# Fitting a helical minibinder to a DUF924 protein

The starting design is a 68-residue minibinder that lays its first and third helices against the target, a DUF924 domain-containing protein from a Deltaproteobacteria bacterium.

Target sequence: MRPEDVLEFWFAGVDGDAPPPPHRMALWFGASPSLDAEVRERFGATWDDAVAGRLGAWAEAGPMGRLALILVLDQLSRNIHRGRAEAFAGDELARALAVAAIDAGQHRLVPPLYRLFFILPLEHHEDMASQARALALTEALAADAPEALKKDAQGWVQFAERHVALVRRFGRFHRNAVLGRGTPPRRRRTSRAAARPLAKAPPKSRSPADVRALHRLVSAGARPWPRPRRVLSRRRASPPRT

Starting design: MDEPLTPEEKDYQFLMLLSILRDFGVELPEEEIEELERIINRPDFTKSSADELIFEVVEEYEEERRRE

Backbone model:
């Protein structure tokens, strides 16, 4: 396995200076059991090597080699180990690699869209210093982004702002997705319904383009999410999604 | 009070909600994900509504965890 294999997988069809194709957004930020299974089969052994510290040569192969290692530890880990604590096992190493690259200015040596993935490891940490730094870096990315990418970059600023606010409010992320029990499905998020003063629950289920792109990318027949606090994802087979 | 979001903006808000839930290790039943999608797709849904939605989801999850 080489750094280029990871980069070609993650950034297939990506310009780096332009908005990512919708199927890339869905791959990066969505969830799909069939995609997760593909990533696990192809990159599972690479992840084992990365968390064991055996891929140090990738971090020395320039900014793109370091980015590939960060992607394995911070992104592919979440596909390979979705719903399990191992998904977060590489987070500390990924953040250390990202901080070192950012301190050396290496993040500015890659296309603007790729810089997001140097920043995300800091967004994934629970301390306010990492959060504040991730927000500042994302704001700088948005300020420097090419015109074609400005709108997406402002969305990434909003995303970073939400992480800051959540860490400030709750003090931590809940990184153990295997809770194992007994919690009944939330029948209602209507504490939210109580917060929405309008008539609601129109049966207007909308399949957002990004979610539909995720479903198309990873196929119909997506498998249910594990219980006990997981559910079958119907986005793959969502009822009248179209 | 801010303006309602466009359909594309609503799609982005839903995708970001799913990503945040992943980062926090929150897993919701499919029924609840469907309801979140319906809420986001309301004609009057705004950026402020999106911020409130995310906080409420995480807060309810925190309460359920503490009861376990």
């Amino acid at each position: 396995m080489r750094p280029e294999d990871v980069l070609e997988f993650w950034f297939a069809g990506v310009d780096g200076d332009a908005p990512p194709p919708p199927h890339r957004m869905a791959l990066w930020f969505g969830a799909s059991p069939s995609l997760d299974a593909e990533v696990r089969e192809r990159f599972g052994a690479t992840w084992d090597d990365a968390v064991a510290g055996r891929l140090g040569a990738w971090a020395e192969a320039g900014p793109m080699g370091r980015l590939a290692l960060i992607l394995v530890l911070d992104q592919l880990s979440r596909n390979i180990h979705r719903g399990r604590a191992e998904a977060f096992a590489g987070d500390e190493l990924a953040r250390a690699l990202a901080v070192a690259a950012i301190d050396a200015g290496q993040h500015r040596l890659v296309p603007p869209l790729y810089r997001l993935f140097f920043i995300l490891p800091l967004e994934h940490h629970e301390d306010m210093a990492s959060q504040a730094r991730a927000l500042a870096l994302t704001e700088a990315l948005a300020a420097d982004a090419p015109e074609a990418l400005k709108k997406d970059a402002q969305g990434w600023v909003q995303f970073a702002e939400r992480h800051v606010a959540l860490v400030r409010r709750f003090g931590r992320f809940h990184r153990n997705a295997v809770l194992g029990r007994g919690t009944p499905p939330r029948r209602r998020r209507t504490s939210r319904a109580a917060a929405r003063p309008l008539a609601k629950a129109p049966p207007k289920s909308r399949s957002p383009a990004d979610v539909r792109a995720l479903h198309r990318l990873v196929s119909a027949g997506a498998r249910p999410w594990p219980r006990p606090r997981r559910v079958l994802s119907r986005r793959r087979a969502s009822p009248p999604r179209t | 009070m801010d303006e309602p979001l466009t359909p594309e903006e609503k799609d982005y808000q839903f995708l970001m909600l799913l990503s945040i839930l992943r980062d926090f290790g929150v897993e919701l039943p499919e029924e609840e994900i469907e309801e979140l999608e319906r809420i986001i797709n309301r004609p009057d849904f705004t950026k402020s509504s999106a911020d409130e939605l995310i906080f409420e989801v995480v807060e309810e999850y925190e309460e359920e965890r503490r009861r376990e």

On binder helix 1, L15, M16, S19 and I20 cover a hydrophobic patch formed by target M25, F29 and F159, while binder D23 reaches target R78, H124 and H163. On helix 3, F55 and V58 lie against the surface around target L166, and binder D51 and E59 form salt bridges with target R162 and R169.

Each step mutates the current lead, meaning the best design so far. All structures and outcomes here come from computation, and none from an assay.

## The edge around target L166

Step 1. The variant with L18Q and F24M shows a gain in predicted affinity. Binder M24 keeps the phenylalanine's packing against target L166 and F173 and adds a backbone-to-backbone hydrogen bond with target H174. A flexible side chain may let the main chain settle closer as the pose shifts. Binder Q18 only grazes target F29 and A31, though its contribution cannot be separated out. Both mutations are carried forward.

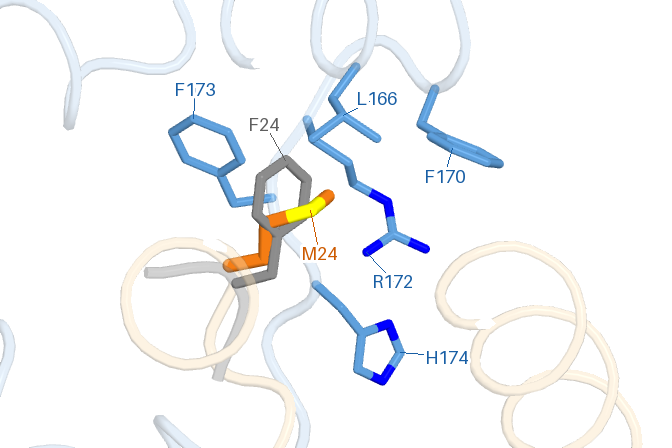
F24M beside target L166, F173 and H174, with the old side chain in gray, the new one in orange and target residues in blue. These views use one predicted model apiece and draw its polar contacts as dashes; a bond that most other predictions lack is treated as absent in the text.

Step 2. Against the current lead, F14E with F55D is predicted to bind far more weakly. Binder F55 rests on target A165, L166, R169 and F170, and aspartate trades all of that for a salt bridge with target R162. The ion pair probably cannot repay the lost nonpolar packing. Binder position 14 has no stable target contact either way.

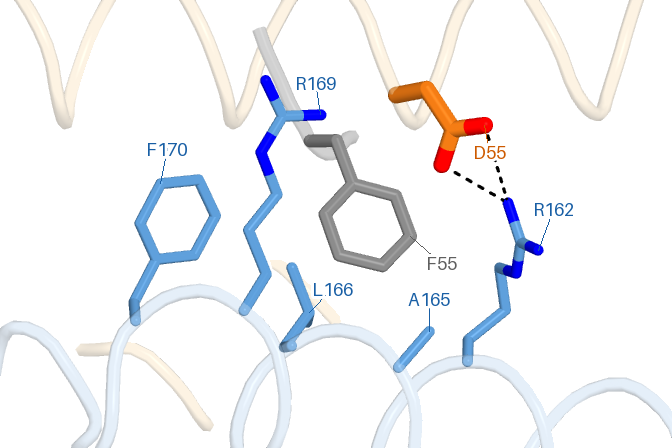
F55D with target R162, A165, L166, R169 and F170.

Step 3. Introducing E32K, A50V, E56Q and V57T increases the binder's predicted affinity. Binder V50 packs against target R162, which alanine only brushes. Binder positions 32 and 56 give up their contacts with target R189 and S191, and position 57 stays out of contact. In the shifted pose, binder I20, E27 and I54 gain packing, while binder Y12 loses its hydrogen bonds to the target backbone. Better packing may outweigh the lost polar contacts. All four mutations join the lead.

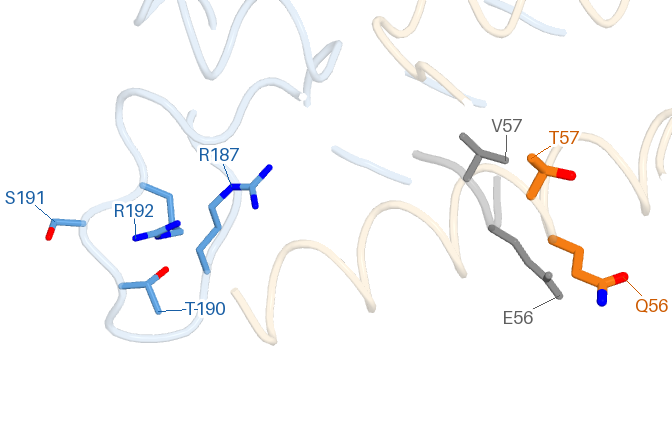
E56Q and V57T with target R187, T190, S191 and R192.

## Helix 1 and the patch around target F29

Step 4. The binder bearing Y12H, R22H, E34W and Y61Q is expected to stick far less well than the current lead. Binder H22 loses the arginine's hydrogen bond to the backbone of target G30, and binder Q61 loses the tyrosine's packing on target H174. Binder H12 still meets target M25, and W34 makes no lasting contact. The binder adopts a different pose, so blame is hard to assign.

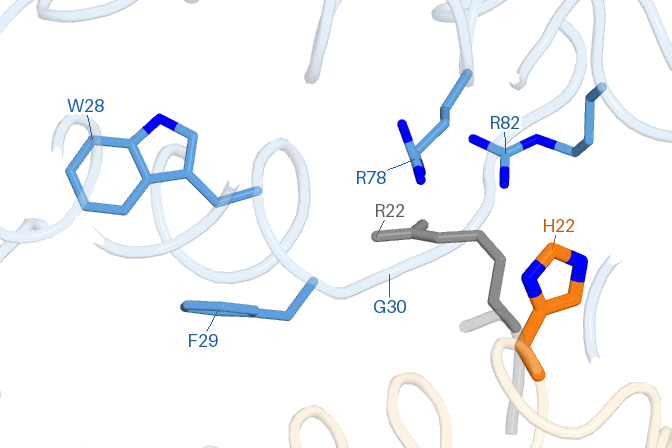
R22H with target W28, F29, G30, R78 and R82.

Step 5. With Y12F and E37A, modelled binding comes out far weaker than for the current lead. Binder F12 keeps target M25 and adds packing on target G155 and W156, while binder position 37 stays off the interface. Elsewhere, a salt bridge to target K151 appears, but binder Q13 and R22 lose hydrogen bonds to target R162 and G30. These mixed changes do not readily explain so large a drop.

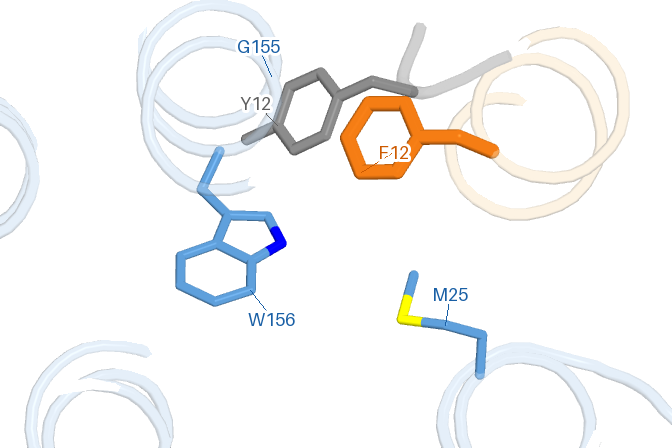
Y12F with target M25, G155 and W156, the old binder laid onto the new pose.

Step 6. Here is what S19G and R66A do to this binder: they leave predicted affinity about the same. Binder S19 packs against target F29 and F159, whereas glycine makes a main-chain hydrogen bond with that F29, perhaps an even exchange. Binder position 66 does not engage the target before or after. Neither mutation is kept.

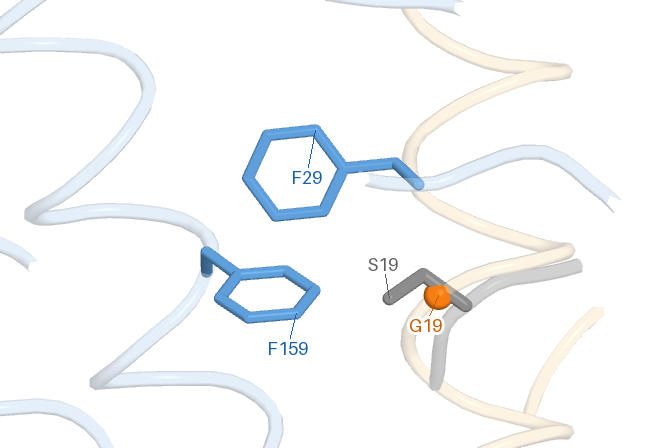
S19G with target F29 and F159.

Step 7. The variant with Q18Y and S19F shows a large loss of predicted affinity. Binder F19 retains target F29 but loses F159, and binder position 18, previously free, meets target L232 in a different pose. Since glycine is tolerated at binder position 19, a plausible reading is that the site has room only for a small residue.

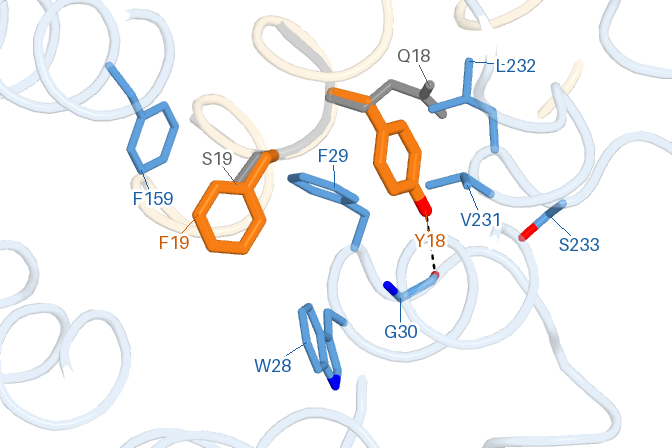
S19F and Q18Y with target F29, F159 and L232, the old binder laid onto the new pose.

## Helix 3 and target H174

Step 8. Compared with the current lead, the combination of E27D, I33V, D51T and R65M is computed to be weaker. Threonine cannot keep binder D51's salt bridge with target R162. Binder positions 27 and 65 also lose their packing on target G83 and H174, while position 33 remains out of contact. The pose is different, and any of these losses could contribute.

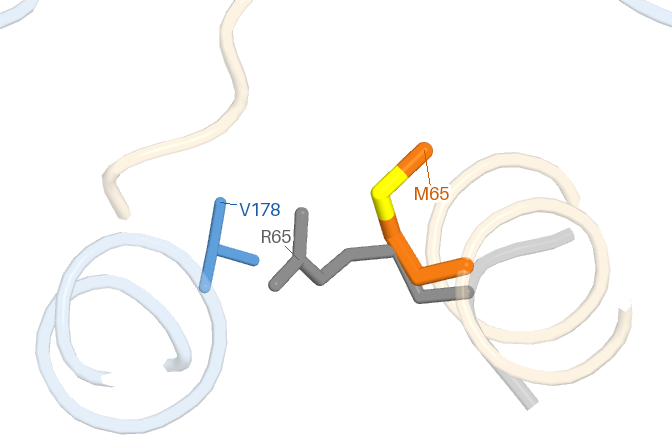
R65M with target V178, the old binder laid onto the new pose.

Step 9. Introducing E30Q and Y61T decreases predicted affinity. Binder position 30 has no steady partner in either form, but binder Y61 lies against target H174 and the shorter threonine does not. The same contact disappears in step 4, which suggests that the ring is useful, although neither step isolates it.

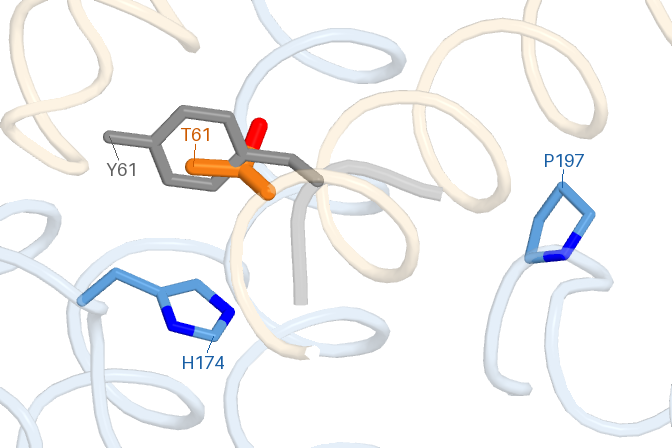
Y61T with target H174 and P197.

Step 10. The binder bearing Y12F and R65Q is predicted to hold the target less well than the current lead. Binder Q65 loses the arginine's packing on target H174. As in step 5, binder F12 extends from target M25 onto G155 and W156, and binder R22 loses its hydrogen bond to target G30. The repetition hints that phenylalanine reseats helix 1 unfavorably despite its extra local packing.

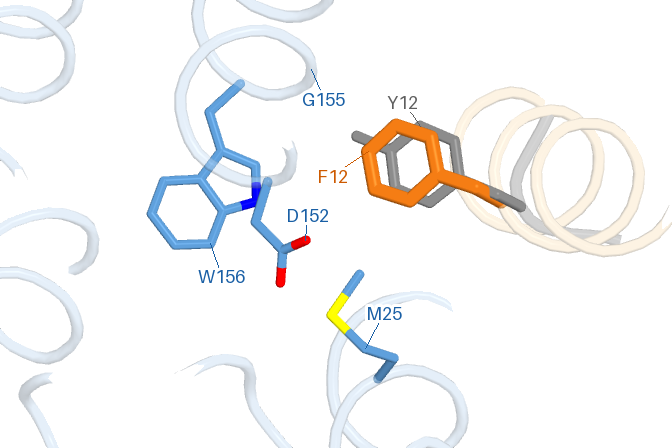
Y12F with target M25, D152, G155 and W156.

## The surface around target R162 and H163

Step 11. With F14N, L15A, D23Y and F55Y, predicted binding comes out far weaker than for the current lead. The variant cannot be placed reliably on the target, so only the old contacts offer clues. Binder D23 forms a salt bridge with target R78 and hydrogen bonds with target H124 and H163, a network that bulky, neutral tyrosine is unlikely to reproduce. Binder L15 covers target M25, A26 and F29, and binder F55 also packs at the interface, so several causes are possible.

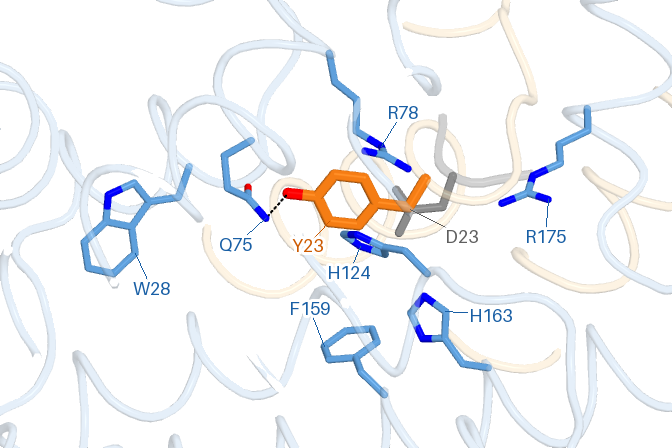
D23Y with target R78, H124, H163 and R175.

Step 12. Here is the effect of Y12F, E37F, I54R and E59L: they sharply lower computed affinity. Again, no trustworthy pose emerges. In the lead, binder I54 packs against target R162 and L166, and binder E59 pairs with target R169. Adding a positive charge beside one target arginine while removing the other's acidic partner probably suits this basic surface poorly. Y12F may contribute too.

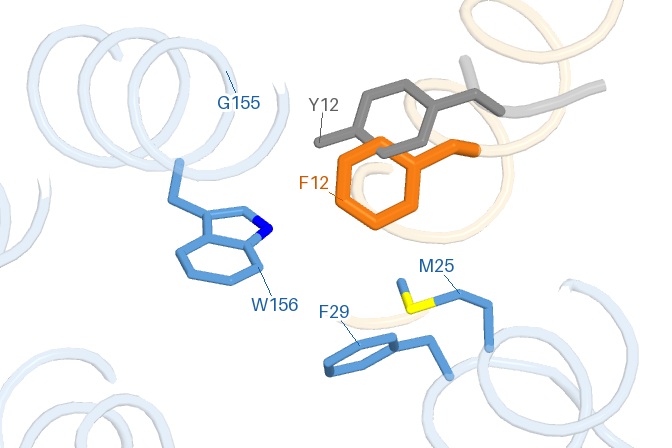
Y12F with target M25, F29, G155 and W156.

Step 13. The variant with K47V and I54L gains predicted affinity. Binder L54 packs against the same target residues as isoleucine, R162 and L166. Binder K47 skims target Q158, and valine skims both Q158 and R162. The pose shifts, restoring binder Y12's hydrogen bond to the backbone of target G155. Leucine may fit better, or removing a positive charge near target R162 may help, but the contacts do not settle which. Both mutations are carried forward.

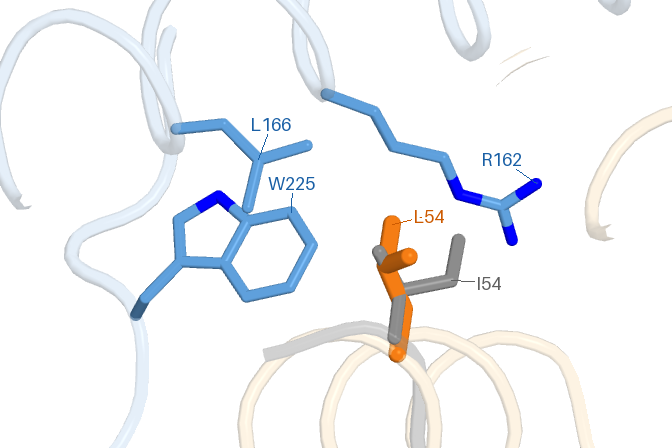
I54L with target R162, L166 and W225, the old binder laid onto the new pose.

Step 14. Against the current lead, Q13H with R22M is predicted to be weaker. Binder Q13 hydrogen-bonds to target Q158 and R162, which histidine hardly reaches. Binder R22 bonds to the backbone of target F29 and packs on G30 and A31, whereas methionine only brushes target R82 and F88. The lost contacts seem to matter more than any relief of repulsion from target R82.

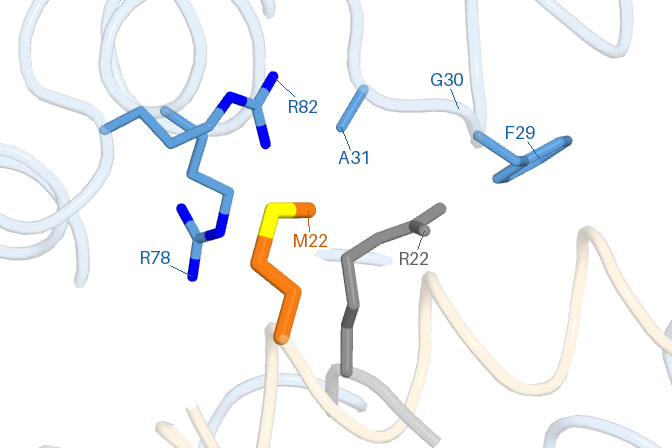
R22M with target F29, G30, A31, R78 and R82.

Step 15. Introducing M16I, S19M, F55Y and E62G greatly decreases predicted affinity. Binder I16 keeps target F159 but loses F29, and binder G62 gives up the glutamate's hydrogen bond to target H174. Binder M19 retains the serine's partners, and binder Y55 adds target A165 and L166 to its contact with R169. Meanwhile binder L15, I20 and R22 lose contacts, consistent with a larger residue at position 19 displacing helix 1, though that mutation is not tested alone.

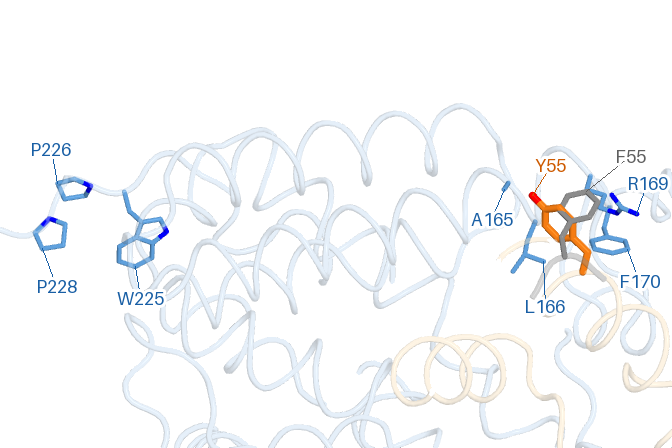
F55Y with target A165, L166, R169 and F170.

## The whole interface

The best design overall is the lead from step 13, which is predicted to bind far better than the start. It carries L18Q, F24M, E32K, K47V, A50V, I54L, E56Q and V57T.

Final design: MDEPLTPEEKDYQFLMLQSILRDMGVELPEEKIEELERIINRPDFTVSSVDELLFQTVEEYEEERRRE

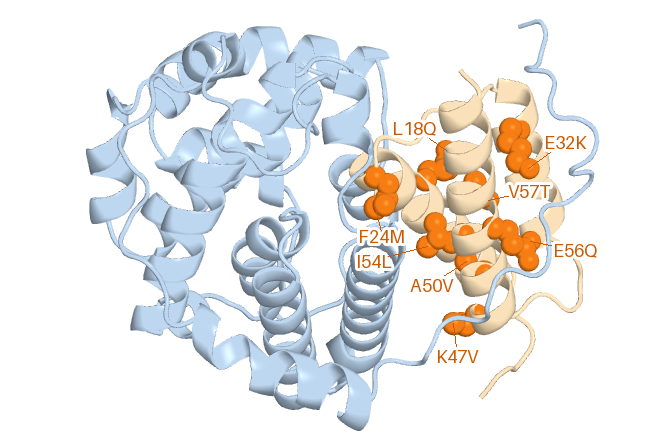
The final complex, with the target in pale blue, the binder in pale orange and side chains that differ from the start as orange spheres.

Because the mutations come in groups, the preferences at single positions are inferences. On binder helix 1, the predictions favor nonpolar L15, M16 and I20 over the patch around target F29 and F159, a small residue at position 19, and methionine at position 24 against target L166 and F173. Around this core they favor side chains that can form hydrogen bonds: binder Y12, Q13, R22 and the acidic D23.

On binder helix 3, they favor hydrophobic residues at positions 50, 54, 55 and 58, acids at 51 and 59 facing target R162 and R169, and keeping binder Y61, E62 and R65 near target H174. They disfavor bulk at binder position 19, charge at 54 or 55, replacement of Y12, and removal of the acids that meet this target's arginines and histidines.